The target is a fimbrial-type adhesion domain-containing protein from Pseudomonadota.

Target sequence: MPTQNVLLQDTPLGKFRGVGSTAGTKTFQVRIDNCPKGFNQISYKLSPVGGVIAGSPGVLPLEAGSTVSGVSIRITDSQGAPAAFDTATKVEGYDKEAGGSYSIPMQASYIQTDATMKPGTVKGSLNVVLEYQ

Starting antibody Fv, numbered sequentially along each chain: VH: EVQLQESGPSLVKPSQTLSLTCSVTGDSITSNSISWIRKFPGNKLEYMGYIEGGGNTKYHPSLKSRISITRDTSKNQHYLQLSSVTTEDTATYYCANNYLNYWGEGTLVTVSA VL: DIVLTQSPATLSVTPGDSVSLSCRASQSVSIFLHWYQQKSHESPRLLIKYASTSVSGIPSRFSGSGSGTDFTLSINSVETEDFGMYFCQQTYGFPVTFGGGTKLEIK

Co-folded model of the target and the binder:
């Protein structure tokens, strides 16, 4: 799959209300292009680069070179439920006869992970892995 | 395939610092981020804390004043230090990837005079 | 801390029996509940992730169910290699916590 960039707006630290609070929520679409026809279903898995963070559902580890402290990125579905990483989710609306391209609506937010924060750059990465059946 | 191996002394005296190394092979993601878990006598498991890919750590609240998790990414090694140990810190210590599906063999550390 | 209570503490069965192990959380953990097996002198082995999701390399006789606070690990037709300790674990809240375990032993 081609690389997709999601840019969150700069967010002042004063917007956070404590550990676990979120700010700067942005909706985005995971695009799955050129799916082949003829399968019974297509599923995707979200795999964070750097692995999962135990006890922090939906939260990405930051990439090396990030300079922020006490803040990370949280990924949720369109309803705000935290992403369950490395779990197959069915692509709704897959057309077996035509294939095609599909968009999965999701949200990304900054999340406060420590009582003490330092401003800085925040970058996280997520692999999208497709499964065909 | 990911492999993790704990190493360090098996006997530590009370009030000293317990120091363990976790060596990682087979996965660069696990070389940057891991968890430490310990198992007490009596089969009680305690998640001690993690270091994640950006270098941030988070520690169990009961250990926060005594624990340090660090890493050397050029050596694919992680380090656990637990200061001021007592006999209650006697346990088998594990490192694991942050998915907790690859665990080291564990190393028994006994704290006694 | 989120407390996970496993029951029963010990379960004695004959190979071939089907069994269910319970894990109850003190507050909702959604689907962020995982099951491990640990045999004597071995490291924990992940069996089921996210309450019900299969793990590669784990026999299909292991299955999980539940969400929220009430979770079950089922073993259909227990085999001799299945005897040992079983732990549930939640990753919904920090600190990550484990249940006290269920010992599965031969009758």
């Amino acid at each position: 799959m081609p690389t997709q960039n999601v840019l969150l707006q700069d967010t002042p630290l004063g917007k956070f209300r404590g550990v676990g609070s979120t700010a700067g929520t942005k909706t985005f679409q995971v695009r799955i292009d050129n799916c082949p026809k003829g399968f019974n279903q297509i599923s995707y898995k979200l795999s964070p680069v750097g692995g999962v963070i135990a006890g922090s559902p939906g939260v990405l580890p930051l990439e090396a070179g990030s300079t922020v402290s006490g803040v990370s990125i949280r990924i949720t579905d369109s309803q705000g439920a935290p992403a369950a990483f490395d779990t197959a989710t069915k692509v709704e609306g897959y057309d077996k006869e035509a294939g095609g391209s599909y968009s999965i609506p999701m949200q990304a937010s900054y999340i406060q992970t420590d009582a003490t924060m330092k401003p800085g750059t925040v970058k996280g990465s997520l692999n999208v892995v497709l499964e065909y059946q | 395939e990911v492999q993790l191996q704990e190493s360090g002394p098996s006997l530590v005296k009370p009030s000293q610092t317990l120091s363990l190394t976790c060596s990682v092979t087979g996965d660069s993601i696990t070389s940057n981020s891991i968890s430490w878990i310990r198992k007490f006598p009596g089969n009680k498991l305690e998640y001690m804390g993690y270091i994640e890919g950006g270098g941030n750590t988070k520690y169990h609240p009961s250990l926060k004043s005594r624990i340090s998790i660090t890493r050397d990414t050029s050596k694919n090694q992680h380090y656990l230090q637990l200061s001021s140990v007592t006999t209650e810190d006697t346990a088998t210590y594990y490192c694991a990837n942050n998915y907790l599906n690859y665990w080291g063999e564990g190393t028994l550390v006994t704290v006694s005079a | 801390d989120i407390v996970l209570t496993q029951s029963p503490a010990t379960l004695s069965v004959t190979p071939g029996d089907s069994v269910s192990l319970s894990c109850r959380a003190s507050q909702s953990v959604s689907i962020f509940l995982h099951w491990y097996q640990q045999k004597s002198h071995e490291s924990p082995r992940l069996l089921i992730k996210y309450a019900s999701t299969s793990v590669s390399g784990i026999p299909s006789r292991f299955s999980g169910s539940g969400s929220g606070t009430d979770f079950t690990l089922s073993i259909n037709s227990v085999e001799t290699e299945d005897f040992g300790m079983y732990f549930c674990q939640q990753t919904y809240g920090f600190p990550v916590t484990f249940g006290g375990g269920t010992k599965l032993e031969i009758k």

All structures and outcomes here are computed predictions, not measurements.

## Candidate 1: three loops

The replacements are heavy Gly54→Ser + light Thr53→Val + light Phe94→Trp. The glycine shares a backbone hydrogen bond with target Leu62, the threonine grazes target Thr87, and the phenylalanine brushes target Ala54 and Gly55. There is reason to expect weaker binding, so the starting design remains the incumbent. Serine and tryptophan add packing on target Leu62 and Ala54 respectively, but light Phe32 loses target Ala84. No single replacement can be blamed.

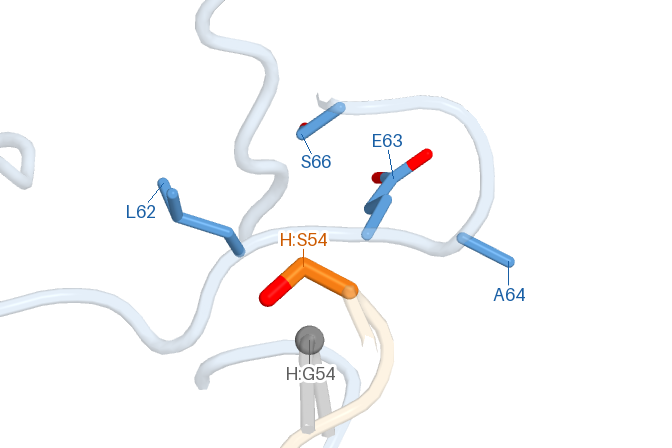
Heavy Gly54→Ser, old side chain gray and new orange, with target Leu62, Glu63 and Ala64 in blue. Each close-up shows one of several predicted models, with close polar atoms joined by dashes; the text counts only contacts that most of the models share.

## Candidate 2: CDR-H1 and CDR-L3

Heavy Ile29→Pro + light Phe94→Met replaces an isoleucine resting on target Gly50 and the ring near target Ala54 and Gly55. This variant is predicted to perform far worse than the incumbent. Methionine meets target Gly55, while proline gives up the isoleucine's contact and may distort its loop.

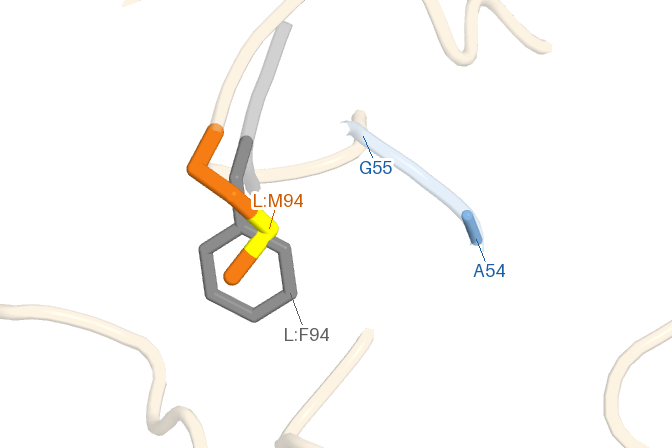
Light Phe94→Met beside target Ala54 and Gly55.

## Candidate 3: two light-chain rings

In light Tyr50→Arg + light Phe94→His, the tyrosine starts against target Ala84 and Phe85, hydrogen-bonding to the latter's backbone; the phenylalanine makes only glancing contact. We'd expect much weaker binding than the incumbent's. No reliable pose emerges, so lost aromatic packing is only a possible cause.

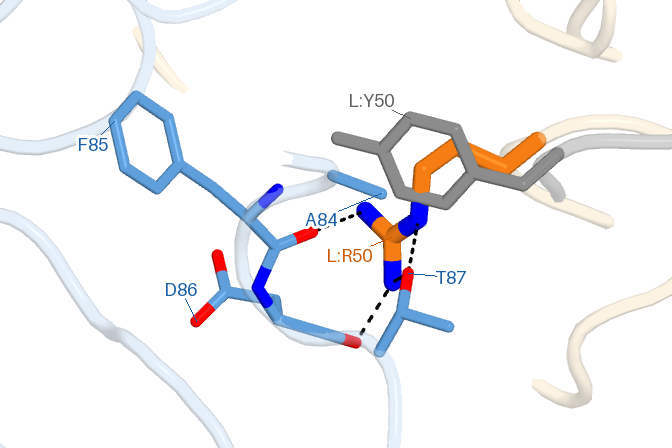
Light Tyr50→Arg with target Ala84 through Thr87.

## Candidate 4: two phenylalanines

Light Phe32→Val + light Phe94→Arg removes the ring covering target Pro57 and Ala84 and the one skimming target Ala54 and Gly55. The pair is expected to weaken binding greatly. The antibody cannot be placed with confidence; valine may be too short, or arginine unsuited to its uncharged neighbours.

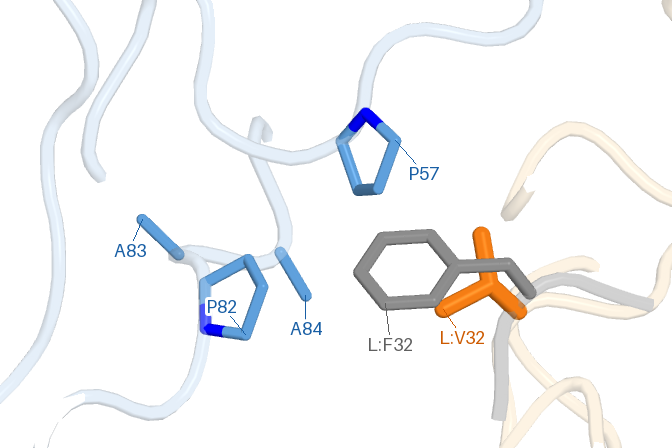
Light Phe32→Val, laid onto the earlier pose, with target Pro57 and Pro82 through Ala84.

## Candidate 5: CDR-H1 and CDR-H3

Next is heavy Ser33→Val + heavy Leu100→Val. The serine hydrogen-bonds to the backbone of target Gly50, and the leucine has no stable contact. The variant is predicted to outperform the incumbent and takes its place. Heavy Val33 bonds to target Gly50 through its own backbone and lies against target Gly51 and Val52. That nonpolar packing probably outweighs contacts lost elsewhere, though the two replacements are not separated here.

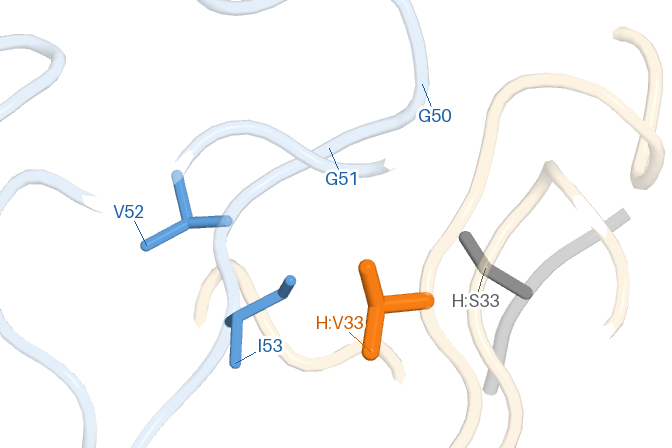
Heavy Ser33→Val beside target Gly50 through Ile53.

## Candidate 6: heavy position 52

Heavy Glu52→His changes a residue that touches target Pro61 and hydrogen-bonds to the backbone of target Leu62. We'd expect stronger binding, and this becomes the incumbent. Histidine gives up that bond but packs against both target Ile53 and Pro61, while heavy Gly53 gains a backbone bond to target Gly50. A compact ring likely suits this hydrophobic patch better than a carboxylate.

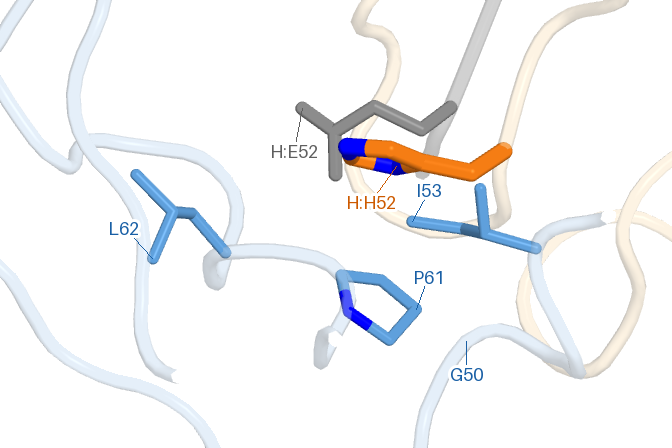
Heavy Glu52→His among target Ile53, Pro61 and Leu62.

## Candidate 7: CDR-H1 and CDR-H2

Heavy Ser31→Met + heavy His52→Arg alters a serine grazing target Gly50 and Gly51, plus the histidine on target Ile53 and Pro61. There is reason to expect far weaker binding. Methionine finds no lasting contact, arginine keeps only target Ile53, and heavy Val33 loses target Val52 and Ile53. The longer side chains may disturb the neighbouring fit.

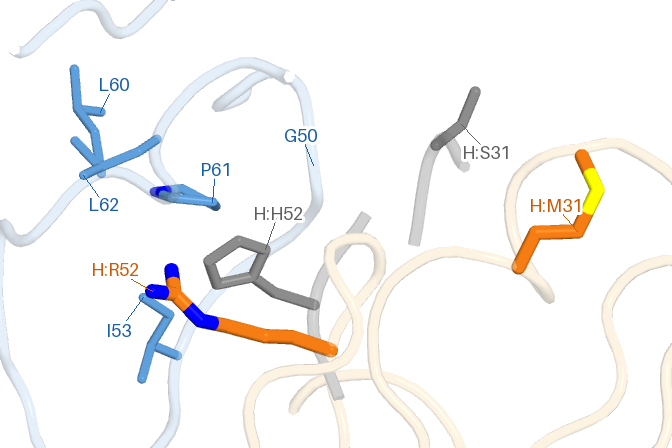
Heavy Ser31→Met + heavy His52→Arg with target Gly50, Ile53 and Pro61.

## Candidate 8: heavy position 50

Heavy Tyr50→Val shortens a side chain lying on target Ile53. The modelled variant performs worse than the incumbent. Valine apparently cannot reach the target, and heavy His52 loses target Pro61, suggesting that the tyrosine also supports its neighbours.

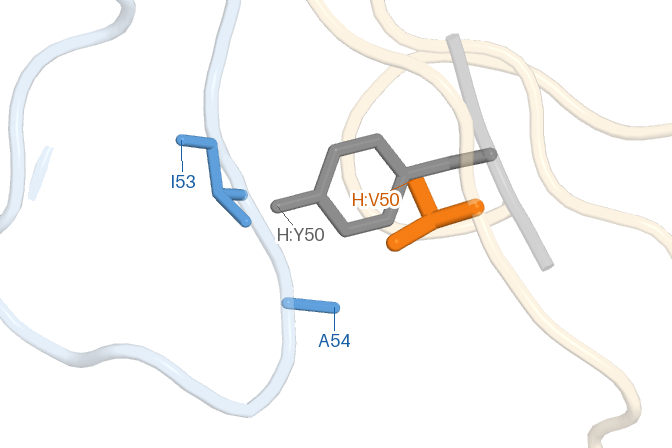
Heavy Tyr50→Val near target Ile53 and Ala54.

## Candidate 9: a glycine and two rings

This candidate combines heavy Gly53→Leu + light Phe32→Val + light Phe94→Tyr. The glycine bonds to target Gly50, light Phe32 rests on target Pro57, and light Phe94 now has both packing and a backbone bond with target Gly55. We'd expect binding far below the incumbent's. No dependable pose shows why, though crowding by leucine or loss of the light Phe32 ring could contribute.

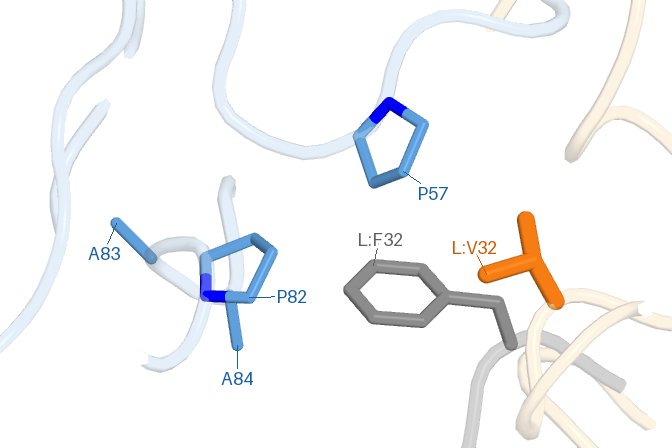
Light Phe32→Val with target Pro57 and Pro82 through Ala84.

## Candidate 10: light position 93

Light Gly93→Ala adds a methyl group where CDR-L3 just brushes target Gly55. Predicted binding is neither stronger nor weaker, and the incumbent stays. Alanine remains at the fringe, and light Phe94 loses its packing on target Gly55 at little apparent cost.

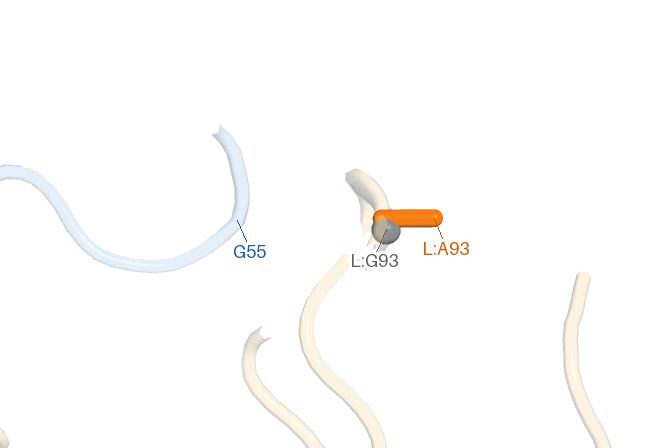
Light Gly93→Ala beside target Gly55.

## Candidate 11: loops and framework

In heavy Gly54→Ser + light Phe32→Arg + light Lys49→Gly, the original residues respectively graze target Leu62 and Ala64, cover target Pro57, and hydrogen-bond to the backbone of target Asp86. The variant is predicted to fare much worse than the incumbent. Its pose is uncertain; putting charge on a nonpolar patch and removing the lysine's bond are both plausible costs.

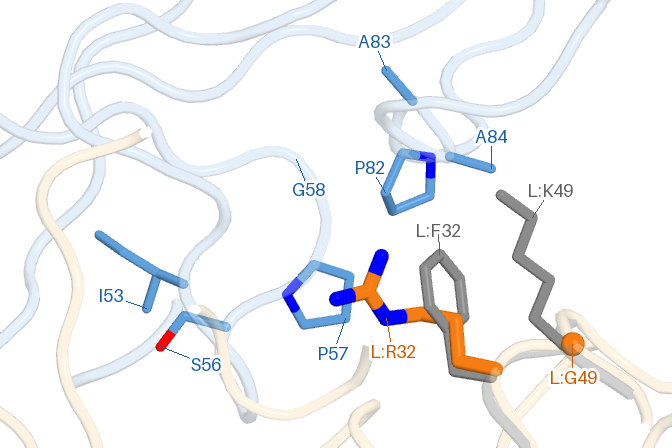
Light Phe32→Arg + light Lys49→Gly, overlaid on the earlier pose, with target Ile53, Pro57 and Ala84.

## Candidate 12: both third loops

Here we have heavy Val100→Leu + light Thr91→Ala + light Pro95→Ile. Only the threonine engages steadily, packing against target Ala54 and sharing a backbone bond with target Gly55. We'd expect stronger binding, and all three replacements are carried forward. The restored leucine now reaches target Ala54, as does heavy Tyr47, while heavy Lys58 and Asn98 bond to the backbones of target Thr113 and Val52 respectively. The new alanine makes only faint contact and the isoleucine nothing steady, so they may act indirectly, letting the heavy chain settle closer.

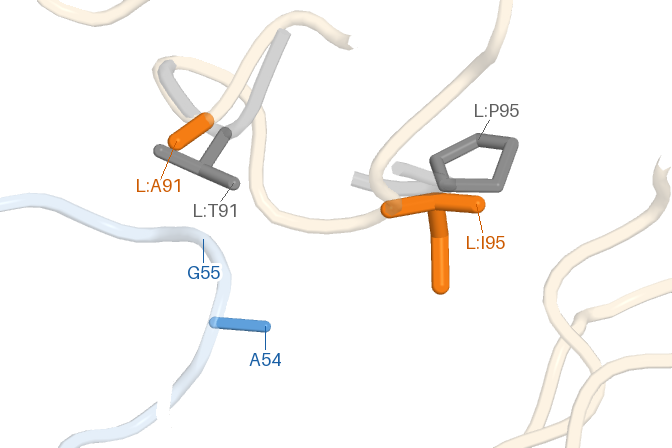
Light Thr91→Ala + light Pro95→Ile with target Ala54 and Gly55.

## Candidate 13: heavy position 33

Heavy Val33→Ala trims the side chain lying along target Gly51, Val52 and Ile53. There is reason to expect a large loss of binding. Alanine makes a backbone bond to target Gly50 but loses the packing, and new hydrogen bonds from heavy Asn98 do not compensate. This isolated change argues that valine's nonpolar bulk matters.

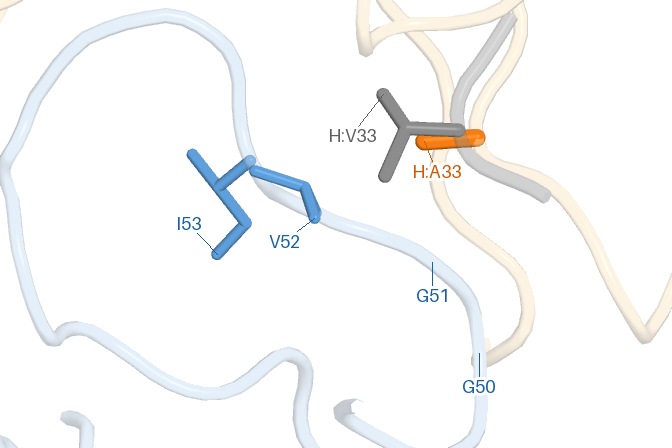
Heavy Val33→Ala beside target Gly50 through Ile53.

## Candidate 14: light position 50

Light Tyr50→Met replaces a residue spanning target Ala84, Phe85 and Thr87 and bonding to the Phe85 backbone. The variant's predicted performance falls far short of the incumbent's. Methionine keeps only target Ala84, suggesting that a flexible hydrophobe cannot stand in for tyrosine's broad ring and hydroxyl.

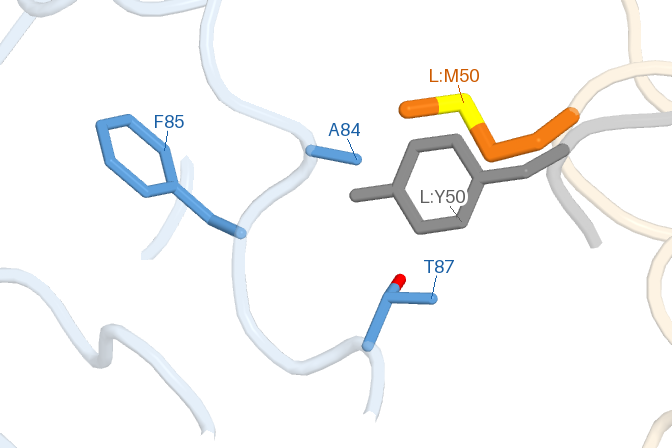
Light Tyr50→Met with target Ala84, Phe85 and Thr87.

## Candidate 15: two small residues

Heavy Ser31→Thr + heavy Gly54→Asn enlarges residues that only skim the target, the first at Gly50 and Gly51, the second at Leu62 through Ala64. We'd expect much weaker binding. No trustworthy pose results, and those slight contacts do not explain the loss. Perhaps CDR-H2 needs glycine's backbone freedom.

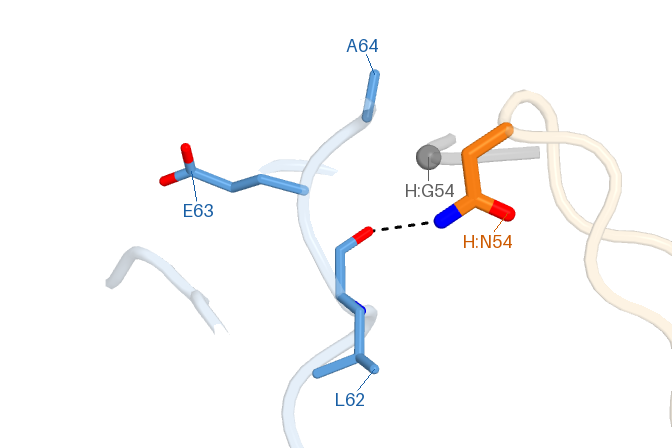
Heavy Gly54→Asn near target Leu62, Glu63 and Ala64.

## Candidate 16: light position 31

Light Ile31→Val shortens a residue just within reach of target Ala84. Binding is expected to be about the same, so the incumbent is kept. Valine loses that marginal contact, which probably contributes little.

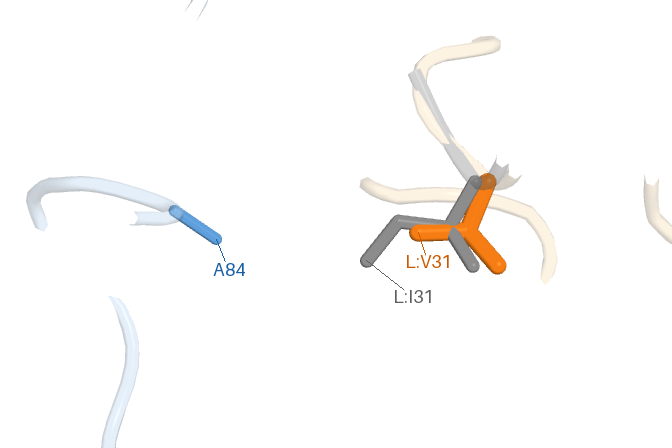
Light Ile31→Val near target Ala84.

## Candidate 17: two asparagines and a valine

The replacements are heavy Asn32→Pro + heavy Asn98→Ile + light Val96→Tyr. Heavy Asn32 grazes target Gly50 and Gly51, heavy Asn98 lies against target Val52 and bonds to its backbone, and the valine meets target Ala54. The variant is predicted to perform far worse than the incumbent. Without a confident placement, a constrained loop, a missing hydrogen bond and crowding by tyrosine all remain possible causes.

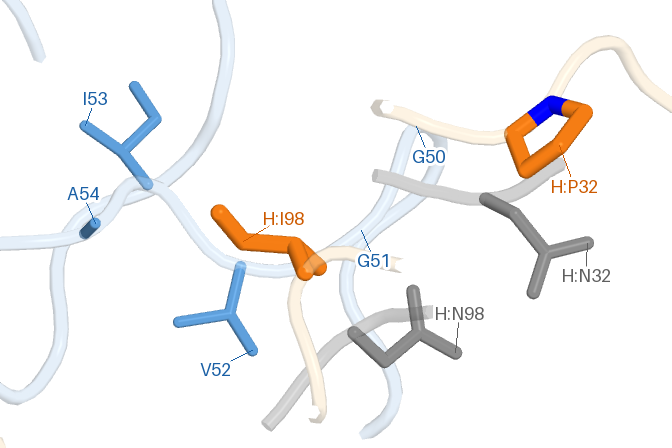
Heavy Asn32→Pro + heavy Asn98→Ile with target Gly50 through Ala54.

## What the predictions favor

The best design is candidate 12, predicted to bind far better than the start. Its net changes are heavy Ser33→Val + heavy Glu52→His + light Thr91→Ala + light Pro95→Ile.

Final sequence: VH: EVQLQESGPSLVKPSQTLSLTCSVTGDSITSNVISWIRKFPGNKLEYMGYIHGGGNTKYHPSLKSRISITRDTSKNQHYLQLSSVTTEDTATYYCANNYLNYWGEGTLVTVSA VL: DIVLTQSPATLSVTPGDSVSLSCRASQSVSIFLHWYQQKSHESPRLLIKYASTSVSGIPSRFSGSGSGTDFTLSINSVETEDFGMYFCQQAYGFIVTFGGGTKLEIK

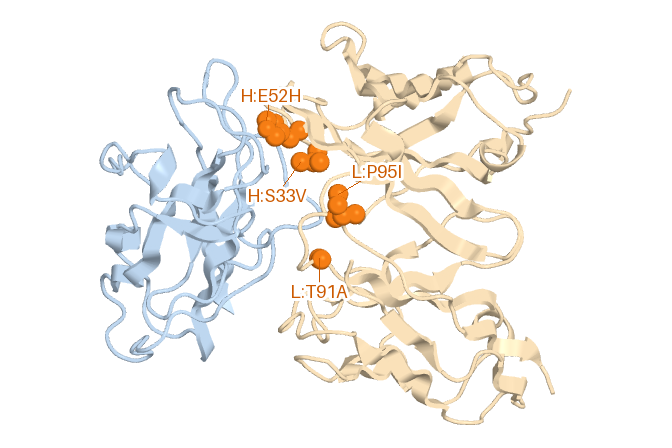
The final complex, target pale blue and binder pale orange, with side chains that differ from the start as orange spheres.

The predictions favor close nonpolar packing combined with hydrogen bonds to the target's backbone. Along target Gly51 to Ile53 and Pro61, that means valine at heavy 33, an aromatic at heavy 50 and histidine at heavy 52. At target Ala84, Phe85 and Thr87, it means tyrosine at light 50. Single replacements support each of these choices.

Other preferences are less certain because their replacements come in groups: phenylalanines at light 32 and 94, hydrogen-bond donors at heavy 98 and light 49, and aliphatic residues at heavy 100 and light 96 around target Ala54. The predictions argue against shrinking the main packing residues, exchanging interface rings for arginine, or adding side chains to heavy Gly53 and Gly54.